Fitting a minibinder to a RimI-like acetylase

The surface this binder covers is a patch of leucines and phenylalanines on the target's β-strands, bordered by loops and a helix that carry charged side chains. The target is a ribosomal protein S18 acetylase RimI-like enzyme from Gammaproteobacteria, and the binder is a helical protein of 74 residues. All structures and outcomes here are computed predictions, not laboratory measurements.

Target sequence: MKAEISFKRATTEDKGFLLELRKLSMGQHLAAAGINLSDDEHLQRINEFFQESFVIQYNGKSIGVVKLGLLPDRLHIRQLQILPEFHNGGIGSKVVTLVKQKASERLLPVTLNVLLKNPAKRLYDREGFIVEGQSDLEYKMRWQPS

Starting binder sequence: MTAEEKFEKLLKKYGLSEENFIKAFKAVYEGDKKAFKKYQKIIKNGSGIDLSFEEMKKVIKKLKNLRLKILMQN

Predicted starting complex, target first:
Amino acid sequence: MKAEISFKRATTEDKGFLLELRKLSMGQHLAAAGINLSDDEHLQRINEFFQESFVIQYNGKSIGVVKLGLLPDRLHIRQLQILPEFHNGGIGSKVVTLVKQKASERLLPVTLNVLLKNPAKRLYDREGFIVEGQSDLEYKMRWQPS
Amino acid sequence: MTAEEKFEKLLKKYGLSEENFIKAFKAVYEGDKKAFKKYQKIIKNGSGIDLSFEEMKKVIKKLKNLRLKILMQN
Repeated sequence: MKAEISFKRATTEDKGFLLELRKLSMGQHLAAAGINLSDDEHLQRINEFFQESFVIQYNGKSIGVVKLGLLPDRLHIRQLQILPEFHNGGIGSKVVTLVKQKASERLLPVTLNVLLKNPAKRLYDREGFIVEGQSDLEYKMRWQPS
Repeated sequence: MTAEEKFEKLLKKYGLSEENFIKAFKAVYEGDKKAFKKYQKIIKNGSGIDLSFEEMKKVIKKLKNLRLKILMQN
């Protein structure tokens, strides 16, 4: 049985899903940090680089978003979020593998920033990302194609 | 028209190779005024079109979005 993960370029029709995704995937972490974003503030973040947003579909169902900057020298993951009910099934790893495969088509490294306490860092470690820098809030990580 | 066809048509319109597009994109992204003028001249020589800095930023934005769309297709 094949699990199919695909990317669909986001349209304005996806914004309701994207808003709910942010609330479900970020709300607990932000609330724990004392940050409480309104719907309008979430929408502002969704609208930033909106043309770079791709809905992650798993067997045709929208389950997440990846927002990518194809920069002159790298493919940068600006955002990667997957609905909590789809965590623990290896879907995060499959998504990252697909992004790495696409970057490799252009011989581009993949970069990202991840909050120091975000458990997603373990995913990126397992996927071969290496810390190349750190701010007060985030690790800066890079993966090089072979 | 596919994203690939749109991308190639736009490159041809401005007299750019993909390599020169990437270098022009780097010039705009880094705010390198000398490199910007070099690629402005390359575009004028290859297409006859004299782009302002703001117009070149718009062309680069369109090309980079098409390039990303192509990359993310199956």

At the start, the binder's fourth helix lies across target F7, F54, L68 and L70, with target R9, E52, K102 and R106 around the rim. Its second helix rests against target L71 and P72. Every mutation is made in the binder, and each design is compared with the parent sequence, meaning the best one up to that point.

1. What does M72A, at the end of the fourth helix, do to the complex? It is predicted to destabilize it severely. Binder M72 nestles among target F7, F54, L68 and K102, whereas the alanine design cannot be placed reliably on the target. A lone methyl group probably falls short of the nonpolar surface that the long, flexible methionine covers.

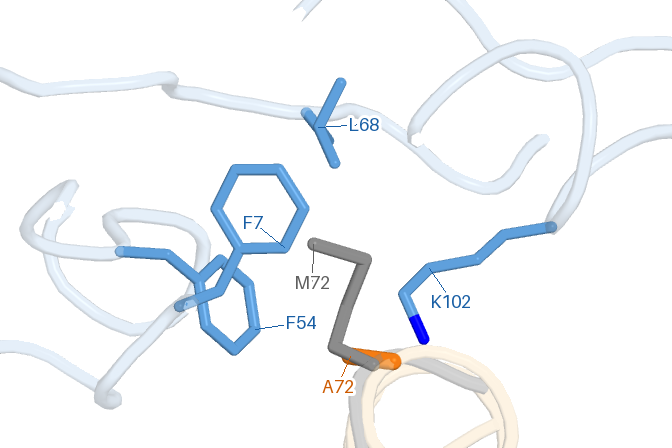
M72A is overlaid on the parent's pose, with the old side chain in gray, the new one in orange, and target F7, F54, L68 and K102 in blue. Dashes in these pictures mark polar contacts in a single prediction; a bond that most other predictions lack is treated as absent in the text.

2. How does R67N, in the same helix, fare? It scores far below the parent sequence. Binder R67 leans on target L70, though its positive charge lies near that of target R106. Asparagine removes the charge, yet no dependable binding arrangement emerges. The useful part of arginine may be its hydrocarbon stem, which a short, polar amide cannot replace.

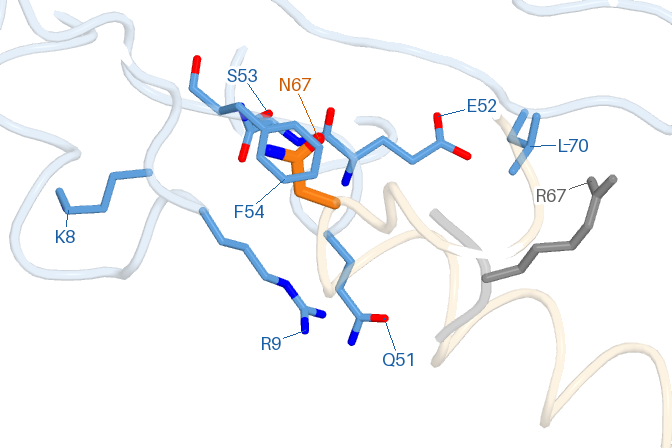
R67N is laid onto the parent's pose, with target residues including E52, F54 and L70.

3. What happens with Y29L in the second helix? The mutation is expected to reduce affinity sharply. Binder Y29 lies against target L71 and P72, and with leucine the binder's position becomes uncertain. Flat aromatic rings stack well on proline, so ring shape may matter more here than hydrophobicity alone.

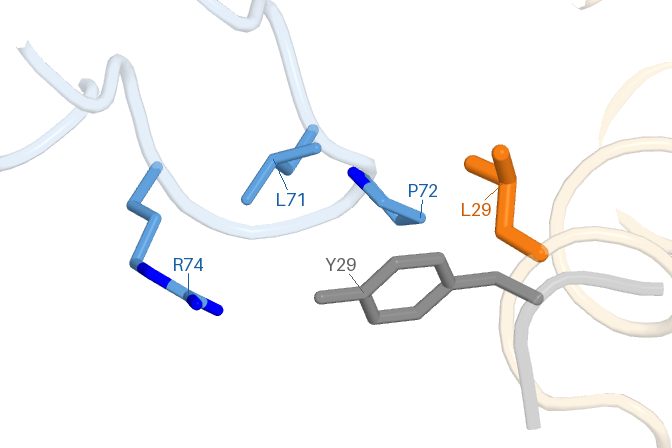
Y29L is superimposed on the parent's pose beside target L71, P72 and R74.

4. Does L68V, a smaller hydrophobic residue in the fourth helix, make a difference? It is predicted to destabilize the complex greatly. Binder L68 sits in the middle of the patch, touching target E52, F54, L68 and L70. The valine design yields no trustworthy placement, plausibly because its shorter side chain cannot reach across the strands.

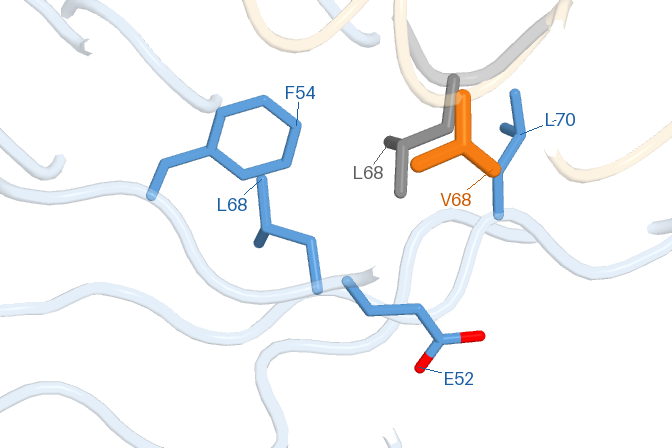
Binder L68V is shown on the parent's pose with target E52, F54, L68 and L70.

5. What comes of L71I, which swaps a fourth-helix leucine for its isomer? The design scores above the parent sequence and takes its place. Binder I71 keeps the leucine's contacts with target L70, K102 and R106, but gives up target L75 and a backbone hydrogen bond to target K102. Meanwhile, binder K64 comes to rest on target L70. The different branching may seat the helix better, though the contacts alone do not explain the gain.

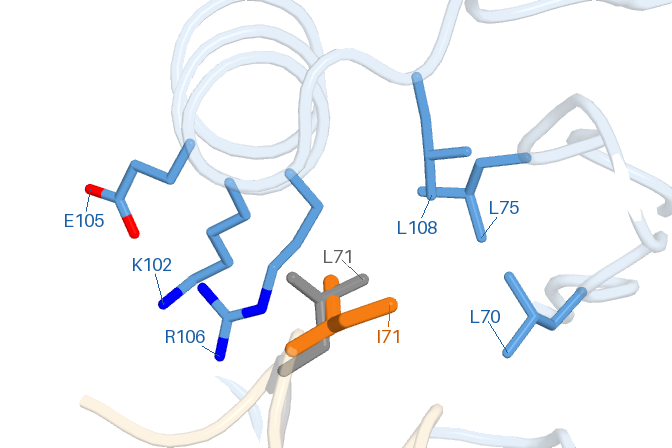
Binder L71I appears among target L70, L75, K102, E105, R106 and L108.

6. With I71 in place, does T2S in the binder's N-terminal loop matter? It scores below the parent sequence. Neither threonine nor serine makes lasting contact with the target, so the interface offers no explanation.

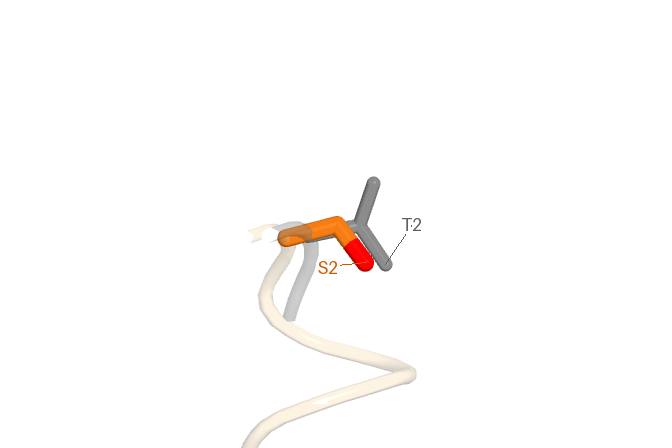
T2S is seen up close, with no target residue near enough to draw.

7. How does the complex respond to R67S in the fourth helix? The mutation is expected to reduce affinity by a wide margin. Arginine touches target L70 in the parent, while the serine design has no well-defined bound position. Like asparagine, serine is probably too short and polar to cover that leucine.

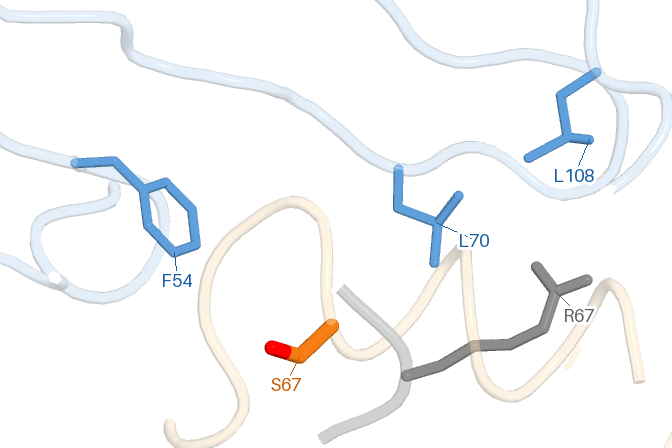
R67S is overlaid on the parent's pose near target F54, L70 and L108.

8. What follows from K64E, a charge reversal in the fourth helix? It is predicted to destabilize the complex. Binder K64 forms a salt bridge with target E52 and touches target L70. Glutamate loses both and puts a negative charge beside target E52, where repulsion is likely. A new salt bridge from binder K61 to target E52 and a hydrogen bond from binder Y29 to target R74 apparently do not make up the difference.

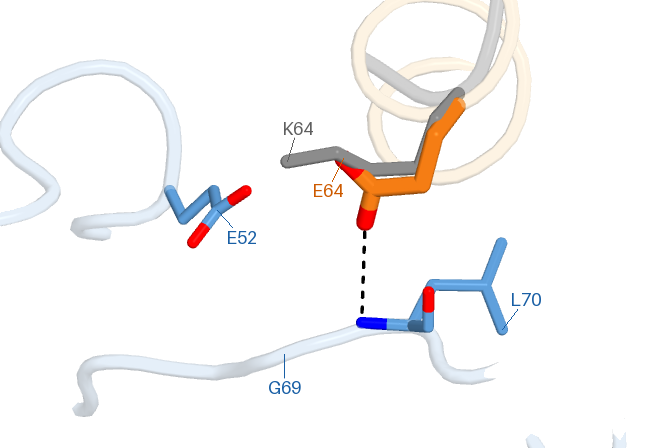
K64E is shown with target E52, G69 and L70.

9. Where does F25L, in the second helix, leave the design? It scores far below the parent sequence. The ring of binder F25 spans target L70, L71 and P72, where a strand runs into a loop. With leucine, the prediction settles on no reliable complex, suggesting that this stretch needs the broader face of phenylalanine.

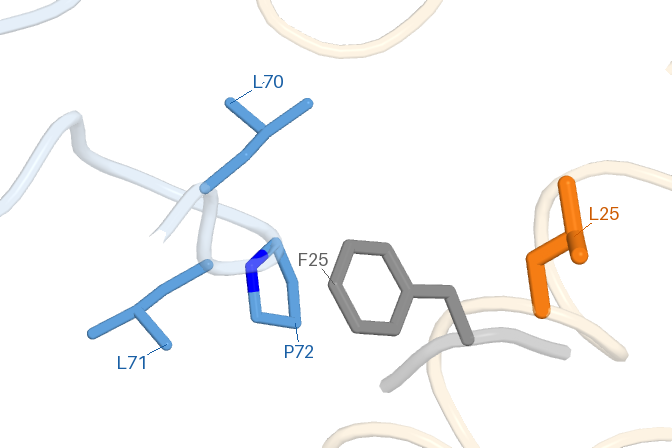
F25L is laid onto the parent's pose against target L70, L71 and P72.

10. What is the effect of K69Q, which removes a charge from the fourth helix? It is expected to enhance affinity, and it joins L71I in the parent sequence. Binder K69 holds a positive charge close to target R9, whereas Q69 rests against that arginine. A neutral side chain of similar reach probably relieves the repulsion while remaining comfortable at a polar edge.

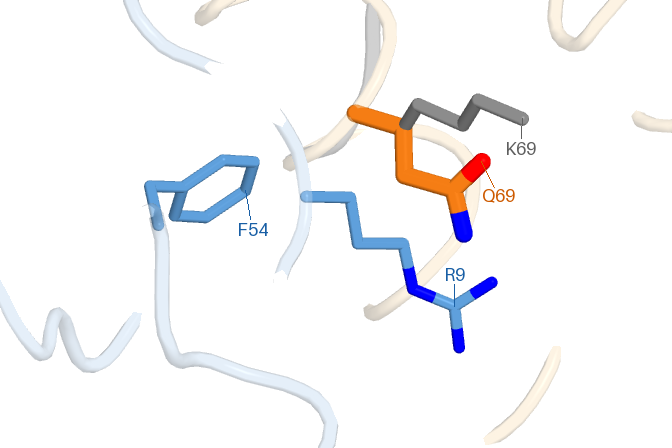
K69Q is drawn beside target R9 and F54.

11. How does Y29L behave now that the parent sequence carries I71 and Q69? It is again predicted to destabilize the complex severely. Tyrosine still lies on target L71 and P72, and the leucine design again lacks a credible placement. The gains in the fourth helix do not seem to compensate for losing this ring in the second.

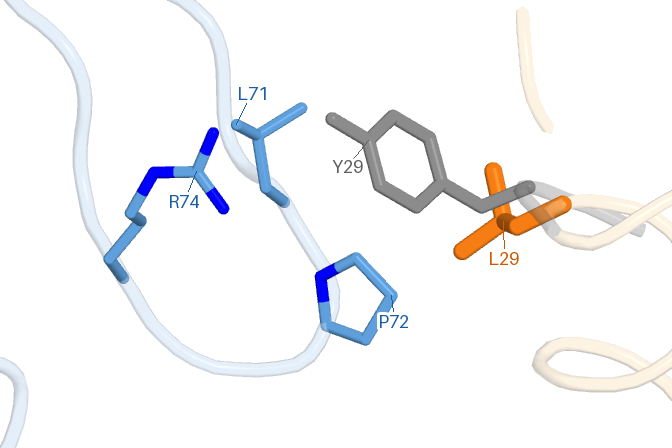
Y29L is superimposed on the updated parent's pose, with target L71, P72 and R74.

12. What does R67L bring to the fourth helix? It is predicted to stabilize the complex and is carried forward. Binder L67 keeps the contact with target L70 without placing a positive charge near target R106. Backbone hydrogen bonds appear between binder N65 and target R9 and between binder M72 and target K102. Binder L68 parts from target L68, and binder N74 loses its contact with target S6 and its hydrogen bond to the backbone of target F7. Asparagine and serine also remove the charge, so leucine's advantage probably lies in doing so while preserving nonpolar bulk.

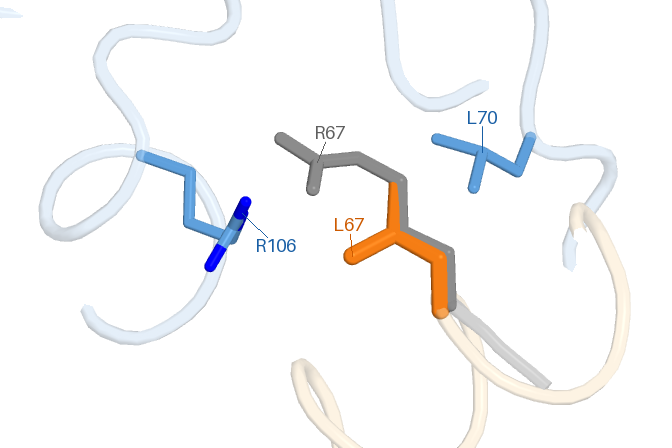
R67L is shown next to target L70 and R106.

13. And what of L67I at that same position? It scores below the new parent sequence. Isoleucine still touches target L70, but binder L68 and I71 both lose hold of that residue. The backbone hydrogen bond from binder M72 to target K102 also goes, although binder L68 regains target L68. Branching close to the backbone may shift the helix here, even though the same swap is favored at binder position 71.

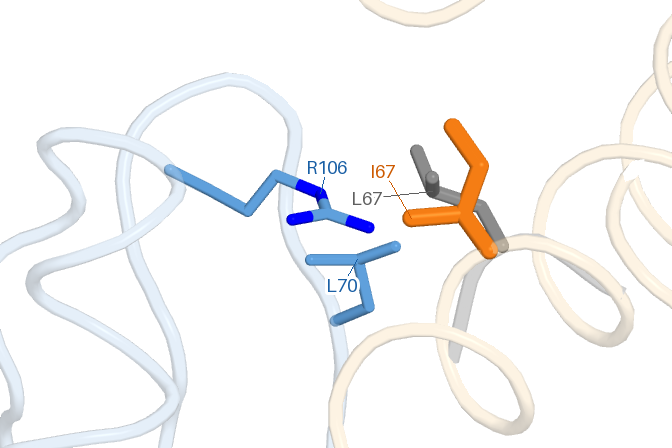
L67I appears with target L70 and R106.

14. Does I22L, at the fringe of the second helix's footprint, change anything? It is expected to reduce affinity. Binder I22 only grazes target P72, and leucine makes no consistent contact. So small a difference hardly accounts for the result, and altered packing within the binder is only a possibility.

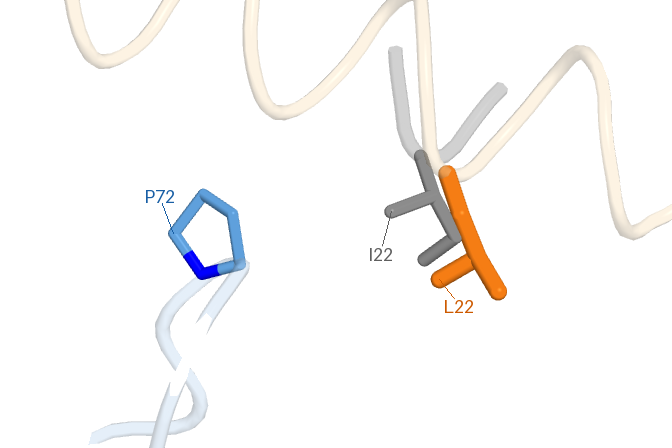
I22L is drawn near target P72.

15. How does Y29H compare in the second helix? It scores about level with the parent sequence, which keeps its tyrosine. Binder Y29 touches target L71 and P72 and forms a hydrogen bond with target R74, while histidine retains only the proline contact. Set beside the leucine designs, this suggests that a flat ring against target P72 is the main requirement.

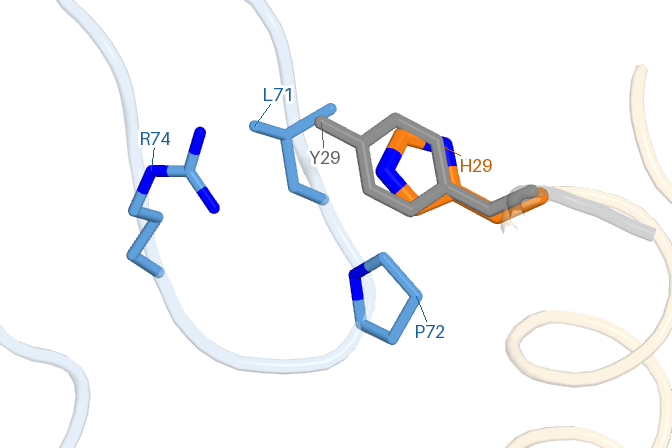
Y29H is shown alongside target L71, P72 and R74.

16. What results from F25P in the second helix? The mutation is predicted to destabilize the complex greatly. Proline keeps none of phenylalanine's contacts with target L70, L71 and P72. Binder Y29 also loses target L71, binder K64 its salt bridge to target E52, and binder L68 its contact with target L70. Instead, binder I22 meets target R106 and L108, and binder L68 meets target L68. The binder appears to shift, probably because the ring is gone, and proline's tendency to disrupt helices may add to the cost.

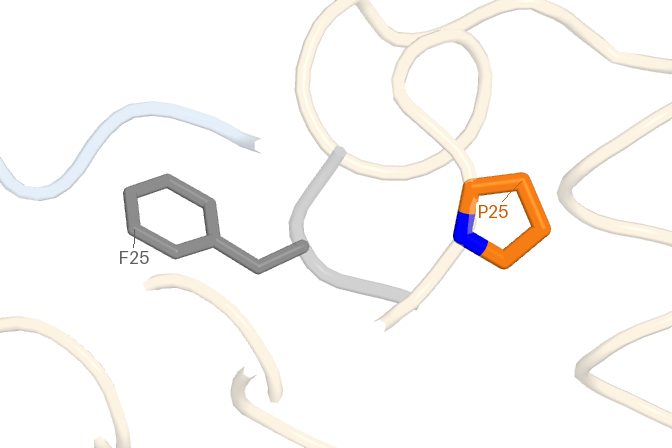
F25P is shown with the parent binder laid onto the new pose and no target residue close enough to draw.

The best overall is design 12, which combines L71I, K69Q and R67L. It scores far above the starting sequence, and its interface is predicted with confidence.

Final binder sequence: MTAEEKFEKLLKKYGLSEENFIKAFKAVYEGDKKAFKKYQKIIKNGSGIDLSFEEMKKVIKKLKNLLLQIIMQN

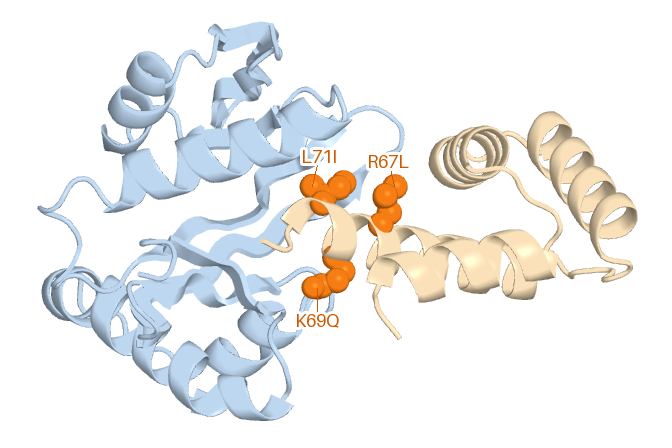
The whole final complex has the target in pale blue, the binder in pale orange, and the side chains from R67L, K69Q and L71I as orange spheres.

What, then, does this target want from a binder? At the center, the predictions favor sizable nonpolar side chains along the fourth helix. Binder L67, L68 and I71 gather around target L70, while binder M72 reaches target F7, F54 and L68. Shape counts as well as size, with leucine preferred at 67 and isoleucine at 71. On the second helix, they favor rings facing target P72: phenylalanine at 25, and tyrosine or histidine at 29.

At the rim, the predictions favor lysine at binder 64 opposite target E52, and uncharged residues at 69 and 67 near target R9 and R106. The final model also pairs binder E18 with target R106 and binder N65 with target Q51, though no mutation tests these. The changes predicted to cost most are shortening binder 68 or 72, putting a small polar residue at 67, and removing either ring. A negative charge at 64 is also disfavored, as are the seemingly mild T2S and I22L.